# Designing a minibinder against a bacterial dimethyladenosine transferase

The target was a bacterial dimethyladenosine transferase, and the binder was a 93-residue miniprotein. All structures and binding outcomes described here are computational predictions, not measurements.

Target sequence: MNNRVHQGHFARKRFGQNFLTDSYIIESIVESIYPQPGEAVIEIGPGLGALTEPVGERMDKMTVVEIDRDLAARLEVHPTLKDKLTIIQQDAMTIDFAQLAKERQQPLRVFGNLPYNISTPLMFHLFSFADAISDMTFMLQKEVVNRLVASHGSKTYGRLSVMAQYHCQVIPIIEVPPSSFKPARK

Starting design: DDHEELIKELKGMDGDELVEYLRELLEEEIELEEEAAKEDDKDDDDDDDKHNAPRLFRIRIEEDDEEHKELKKRLRKAQRKVVKEYLEEQKDQ

The predicted pose of the binder on its target:
Amino acid sequence: MNNRVHQGHFARKRFGQNFLTDSYIIESIVESIYPQPGEAVIEIGPGLGALTEPVGERMDKMTVVEIDRDLAARLEVHPTLKDKLTIIQQDAMTIDFAQLAKERQQPLRVFGNLPYNISTPLMFHLFSFADAISDMTFMLQKEVVNRLVASHGSKTYGRLSVMAQYHCQVIPIIEVPPSSFKPARK
Amino acid sequence: DDHEELIKELKGMDGDELVEYLRELLEEEIELEEEAAKEDDKDDDDDDDKHNAPRLFRIRIEEDDEEHKELKKRLRKAQRKVVKEYLEEQKDQ
Repeated sequence: MNNRVHQGHFARKRFGQNFLTDSYIIESIVESIYPQPGEAVIEIGPGLGALTEPVGERMDKMTVVEIDRDLAARLEVHPTLKDKLTIIQQDAMTIDFAQLAKERQQPLRVFGNLPYNISTPLMFHLFSFADAISDMTFMLQKEVVNRLVASHGSKTYGRLSVMAQYHCQVIPIIEVPPSSFKPARK
Repeated sequence: DDHEELIKELKGMDGDELVEYLRELLEEEIELEEEAAKEDDKDDDDDDDKHNAPRLFRIRIEEDDEEHKELKKRLRKAQRKVVKEYLEEQKDQ
């Protein structure tokens, strides 16, 4: 029984969680990441561990950044992952990715199922650490991805397209059905 | 080509101009994301219909050539400042 005054405002800024449940899509994502032992892999927003588990099976160690303390606590006692994970309970927007790369003595490989409400600000944050990151693999809203990858001359091409493509090569991979998430990602 | 012209324009900006440019870009993109979220609640189905559907993409960071190295460094610095401003605005105001 909780007081819900202003709940709509804070609830909409609350973590935006949609959990992957489709094993075929999960496998496709993991293969696209193609993690190798010894790499400095960082997952943003592991949630219930749908990507974390299969990636961790291929790794000796990996790092996760999780803002939700209840989810972070569940990962700390996860039966197969607890000995592999470094868990940073923090807003990904406040992570110093250059420091993480320095600590791991190599560029980072970053991936995640990013929440809708922080996608562009988080991309700005990540691009500002581009010299510490070798690659990133994310799921974002289709419209944001379309602007990131838009070709010159298309209706979608704009300032975000130029800024992103100046830092890096942006490669679209697959569309993920909304039904692959619970709750469905609308 | 618009890409080359924009890069030339960015190279001509000083630090404050670059921060302002990126701040405006971030604000514009946030507005577009908010508008997209509203449309998803309306069950509006054109052909692409599932404009909320997530899309997987990969970003590969390439080693800079010497011509672009300095602008990329200036961009990263300006982006960090824009993000810092964004986070300060989110705290309570």

The binder's strand, around residues 54 to 61, lay between two target strands and formed backbone hydrogen bonds with both. Its second helix crossed target Thr120, Phe124 and Leu160, presenting glutamates to target Arg147 and Arg159. Its fourth helix ran past target Tyr166, Ser128 and Phe124. Each candidate was made from the best design so far, called the parent sequence.

## 1. Ala53Ile and Arg76Lys

Binder Ala53, in the loop before the strand, touched target Pro178. Arg76, in the fourth helix, formed a salt bridge with target Asp131. The binder bearing both mutations was predicted to perform like the parent sequence, which was retained.

Ile53 lost the proline contact but kept a backbone bond to target Lys142. Lys76 preserved the salt bridge, suggesting that either positive side chain could serve.

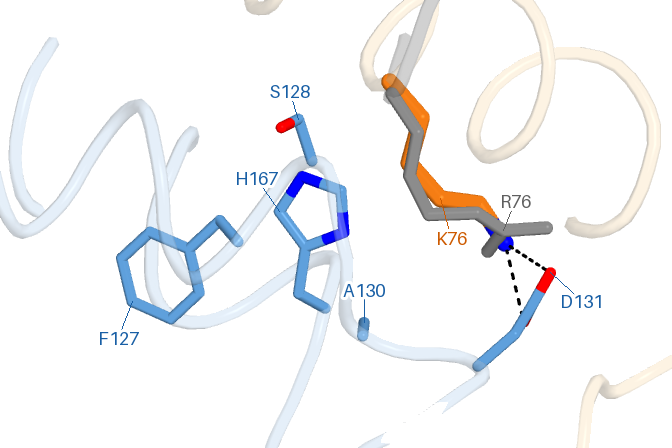
Arg76Lys near target Ser128, Asp131 and His167, with the old side chain gray, the new one orange and target residues blue. The close-ups each come from a single predicted structure, whose polar contacts are dashed; the text counts only contacts that most of the models share.

## 2. Lys50Glu and Arg55Ile

Binder Lys50, in the third helix, only grazed target Lys142, while Arg55 in the strand hydrogen-bonded to target Asn146. Applied to this binder, the pair was predicted to be neutral for binding and was not adopted.

Glu50 remained peripheral. Ile55 gave up the side-chain hydrogen bond but still touched target Val145 and paired with the backbone of target Leu140, which probably mattered more.

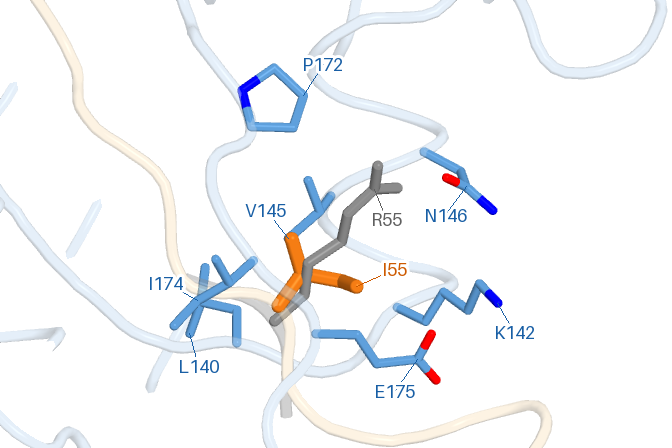
Arg55Ile beside target Leu140, Val145 and Asn146.

## 3. Ala36Glu and Ile59Leu

Binder Ala36, in the second helix, scarcely reached target Glu143. Ile59 in the strand nestled among target Phe127, Met136, Cys168 and Val170. The variant's modelled grip on the target was tighter than before, and it became the parent sequence.

Glu36 formed a salt bridge with target Arg147, despite lying near the like-charged Glu143. Leu59 kept the hydrophobic contacts and also reached target Met123. Either charge pairing or better pocket filling could explain the gain.

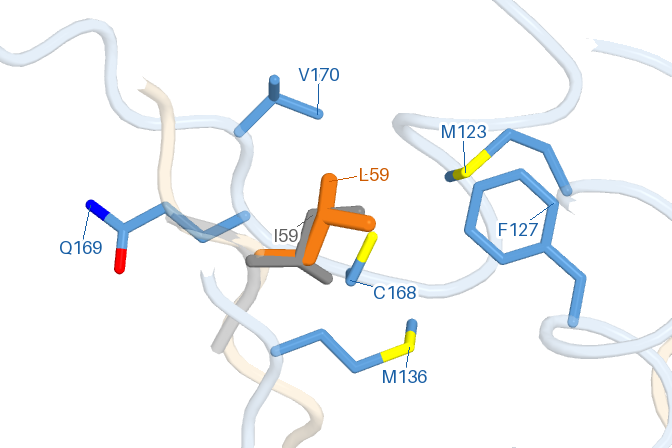
Ile59Leu among target Met123, Phe127, Met136 and Val170.

## 4. Glu33Asn, Ala53Ile and Arg58Glu

Binder Glu33, in the second helix, hydrogen-bonded to target Ser119 and Thr120. Ala53 touched target Pro178, and strand residue Arg58 bonded to the backbone of target Ser32. Predicted affinity matched that of the parent sequence, which stayed in place.

Asn33 bonded to target Thr120 and Arg147, and Ile53 shifted toward target Glu175. Glu58 traded a like-charged neighbour, target Arg109, for another, Asp135. With opposite charges flanking this position, perhaps neither sign had an advantage.

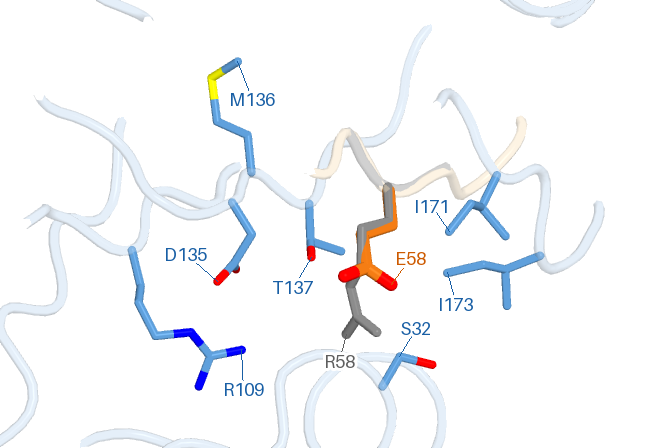
Arg58Glu near target Ser32, Arg109 and Asp135.

## 5. Leu6Met and Glu29Lys

Binder Leu6, in the first helix, rested against target Val162. Glu29, in the second, formed a salt bridge with target Arg147. Against the parent sequence, this candidate was predicted to lose on binding by a wide margin, and it was discarded.

Met6 kept its contact and added target Tyr157 and Gly158. Lys29, however, placed a positive charge beside target Arg147. That repulsion was the likelier cause, although the mutations were not separated.

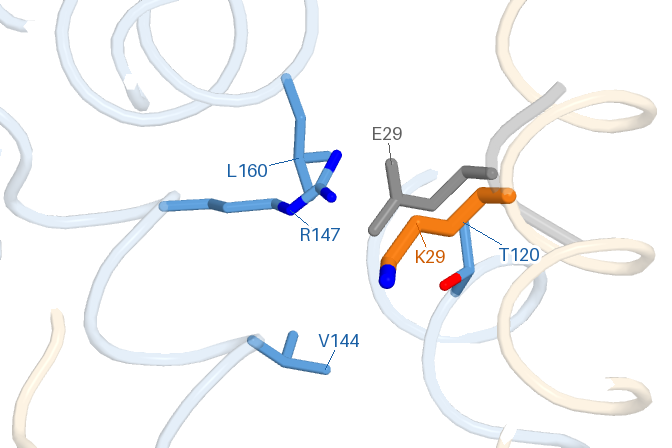
Glu29Lys near target Thr120, Arg147 and Leu160.

## 6. Leu32Gln, Glu62Leu and Gln79Phe

Binder Leu32, in the second helix, leaned on target Arg147. Glu62, just past the strand, brushed target Gln169, and Gln79 in the fourth helix hydrogen-bonded to target His167. The binder bearing these mutations outperformed the parent sequence in the predictions and replaced it.

Gln32 still touched target Arg147. Leu62 met target His167 and Cys168, extending the backbone pairing. Phe79 settled among target Phe124, Phe127, Ser128, Met163 and His167. Covering this largely nonpolar patch with a ring plausibly helped, though the credit belonged to the three mutations together.

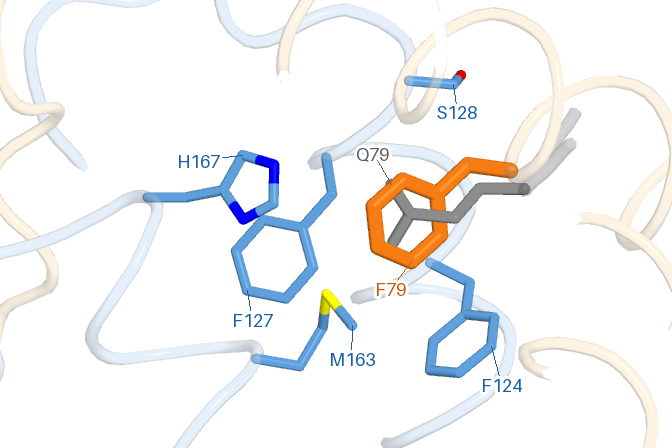
Gln79Phe among target Phe124, Phe127, Met163 and His167.

## 7. Glu33Asn and Leu56Val

Binder Glu33 bonded to target Ser119 and Thr120, while Leu56 in the strand contacted target Ile29, Thr137, Met139, Ile173 and Ile174. These mutations were predicted to be neutral for binding, leaving the parent sequence unchanged.

Asn33 again exchanged target Ser119 for Arg147. Val56 lost only target Thr137, so a smaller hydrophobic residue well suited to strands was apparently enough.

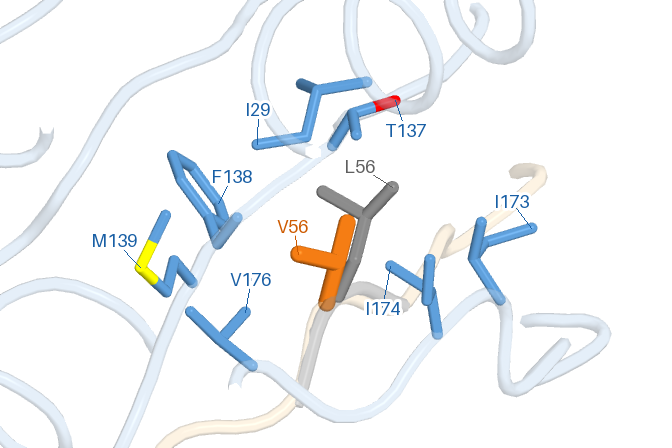
Leu56Val near target Ile29, Thr137, Met139 and Ile173.

## 8. Leu26Phe, Leu56Val and Phe79Asp

Binder Leu26, in the second helix, covered target Thr120, Pro121 and Phe124. Leu56 sat by target Ile29 and Met139, and Phe79 occupied the patch around target Phe124 and Phe127. The variant's computed grip was far looser than before, and it was dropped.

Phe26 left its original partners for target Arg159. Asp79 formed a salt bridge with that arginine but abandoned the aromatic residues. Since Val56 behaved as in candidate 7, disrupted helix packing around target Phe124 was the probable cause.

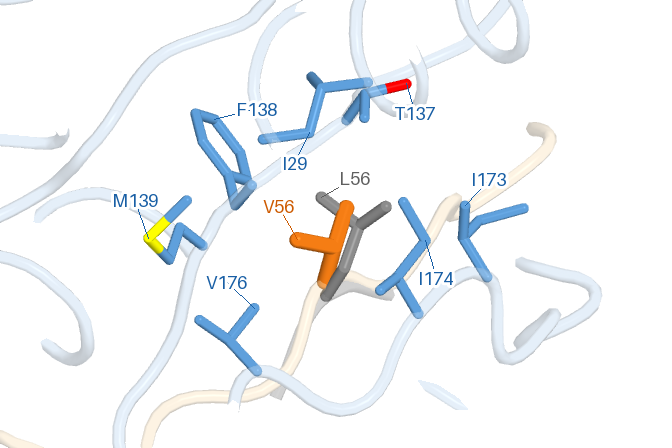
Leu56Val beside target Ile29, Met139 and Ile174.

## 9. Glu33Asn, Arg55Lys and Ile61Val

Binder Glu33 bonded to target Ser119 and Thr120, and Arg55 to target Asn146. Ile61, at the strand's end, touched target Ala130, Ile133 and Ser134. Computed affinity was level with the parent sequence, which was kept.

Asn33 bonded to target Thr120 and Arg147, Lys55 retained the bond to target Asn146, and Val61 kept the isoleucine's partners. These modest substitutions seemed to preserve the necessary chemistry.

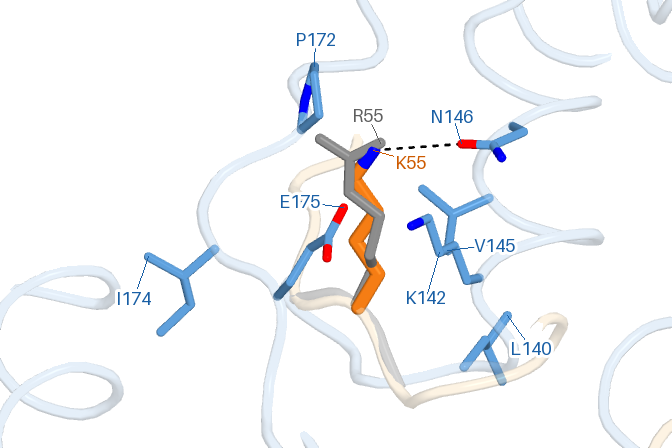
Arg55Lys near target Lys142, Val145 and Asn146.

## 10. Glu24Asp, Glu36Asp and Asp48Lys

In the binder's second helix, Glu24 lay at the fringe of target Arg159 and Glu36 paired with target Arg147. Asp48, in the third helix, had no lasting target contact. The candidate likely tied with the parent sequence on predicted binding and was set aside.

Asp36 maintained the salt bridge, suggesting that either acid could reach. Asp24 and Lys48 remained largely outside the interface.

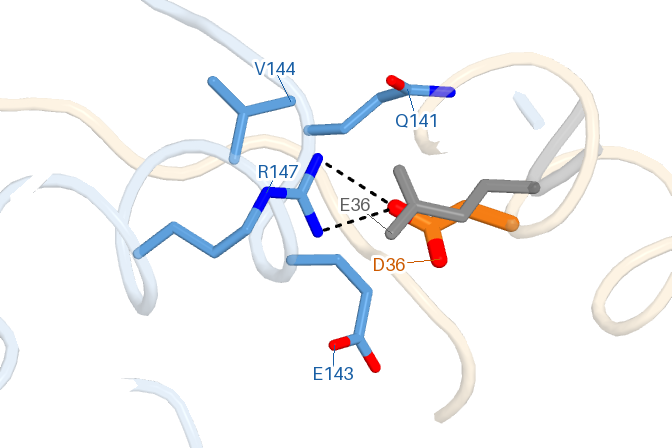
Glu36Asp beside target Glu143 and Arg147.

## 11. Glu33Asn and Arg55Lys

Binder Glu33 engaged target Ser119 and Thr120, and Arg55 engaged target Asn146. The binder bearing this pair was predicted to perform like the parent sequence and was not carried forward.

The new side chains bonded as in candidate 9. Because that candidate differed only by Ile61Val, the comparison indicated that valine at 61 made little difference.

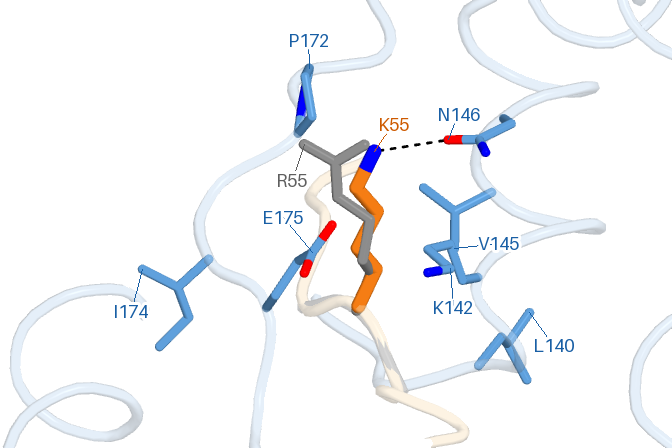
Arg55Lys alongside target Val145, Asn146 and Glu175.

## 12. Pro54Val, Arg80Ser and Val83Ser

Binder Pro54 began the strand against target Val176, Pro178, Phe181 and Arg185. In the fourth helix, Arg80 bonded to the backbone of target Ser128, and Val83 touched target Phe124 and His125. Together the mutations were predicted to be neutral for binding, so the parent sequence stood.

Val54 kept the backbone pairing and gained target Leu140 while losing Pro178 and Arg185. Ser83 retained its neighbours, whereas Ser80 nearly lost contact, implying that the arginine's bond was dispensable.

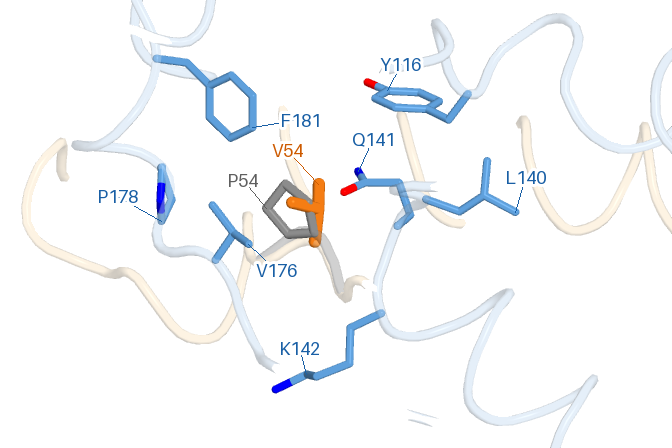
Pro54Val near target Leu140, Val176 and Phe181.

## 13. Glu29His and Leu56Val

Binder Glu29 formed its salt bridge with target Arg147, and Leu56 lay against target Ile29, Thr137 and Met139. The variant's predicted grip was no tighter or looser than before, and it was not adopted.

Val56 again lost target Thr137. His29 still touched target Thr120, Arg147 and Leu160, without a salt bridge. As histidine is mostly uncharged, this suggested that candidate 5 suffered more from added positive charge than from the missing bridge.

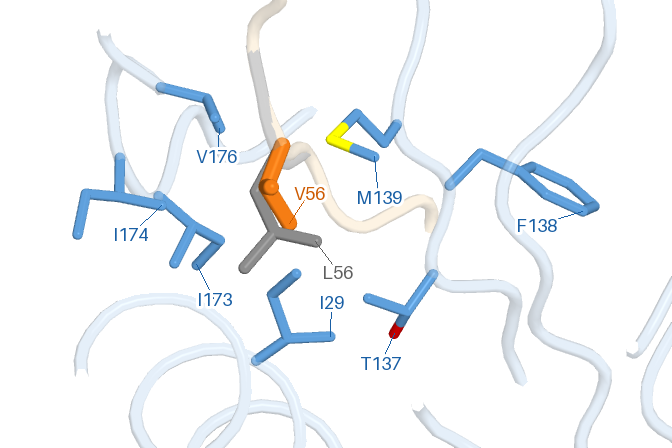
Leu56Val among target Ile29, Met139, Ile173 and Ile174.

## 14. Asp2Ser, Phe57Lys and Leu75Tyr

Binder Asp2, near the N-terminus, touched target His152. Phe57 in the strand sat among target Phe138, Leu140, Val145 and Leu148. Leu75, in the fourth helix, contacted target Met163, Tyr166 and His167. Predicted affinity decreased relative to the parent sequence, and the candidate was rejected.

Ser2 gained a hydrogen bond to target His152, while Tyr75 lost target Met163. Lys57 kept its backbone pairing but lost side-chain contact with target Phe138 and Leu148. Placing a charge in this hydrophobic pocket was probably costly, though Tyr75 may have contributed.

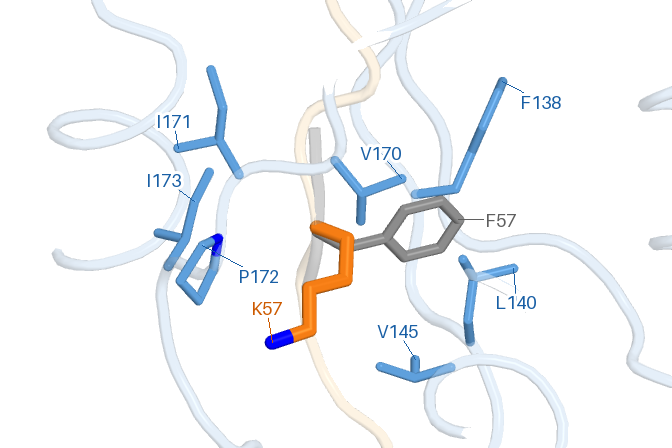
Phe57Lys among target Phe138, Leu140, Val145 and Val170.

## 15. Glu29His and Pro54Lys

Binder Glu29 paired with target Arg147, and Pro54 rested against target Val176, Pro178 and Phe181. The predictions indicated a likely tie on binding, so the parent sequence remained.

His29 again kept its neighbours without the bridge. Lys54 preserved the backbone pairing and hydrogen-bonded to target Asn113 and the backbone of target Leu114. Those polar partners may have accommodated its charge.

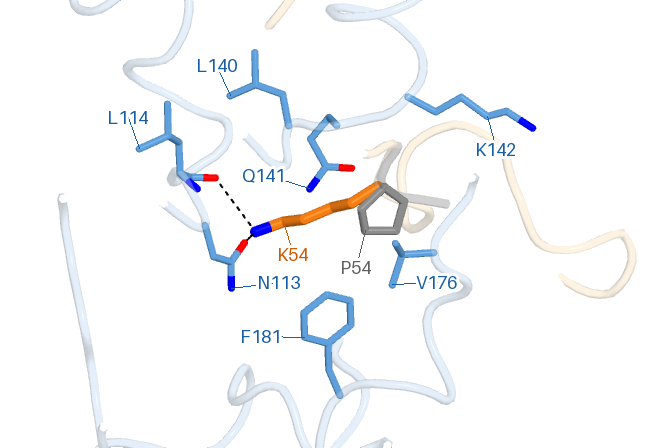
Pro54Lys near target Asn113, Leu114, Val176 and Phe181.

## The resulting design

The best design was candidate 6, carrying Leu32Gln, Ala36Glu, Ile59Leu, Glu62Leu and Gln79Phe. It was predicted to bind far better than the starting design, with a confidently modelled interface.

Final sequence: DDHEELIKELKGMDGDELVEYLRELLEEEIEQEEEEAKEDDKDDDDDDDKHNAPRLFRLRILEDDEEHKELKKRLRKAFRKVVKEYLEEQKDQ

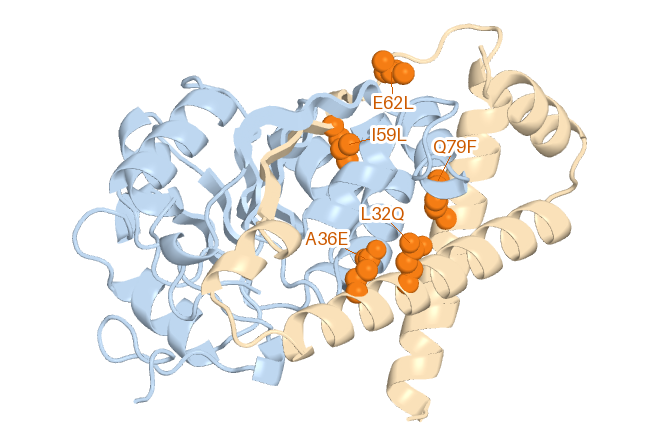
The final complex, with the target pale blue, the binder pale orange and side chains that differ from the start as orange spheres.

## What the target wants from a binder

The predictions favored a backbone-paired strand with hydrophobic side chains at binder positions 56, 57, 59 and 61. The best design had phenylalanine at 57 and leucine at 59 and 62, while valine sufficed at 56 and 61. Positions 54, 55 and 58 accepted varied chemistry.

On the helices, the predictions favored Leu26 and Phe79 around target Phe124, an acid at 36 facing target Arg147, and glutamate or histidine at 29. They argued against lysine at 29 or 57, and against combining a bulkier residue at 26 with an acid at 79. Because these mutations came in groups, their individual effects remained inferences.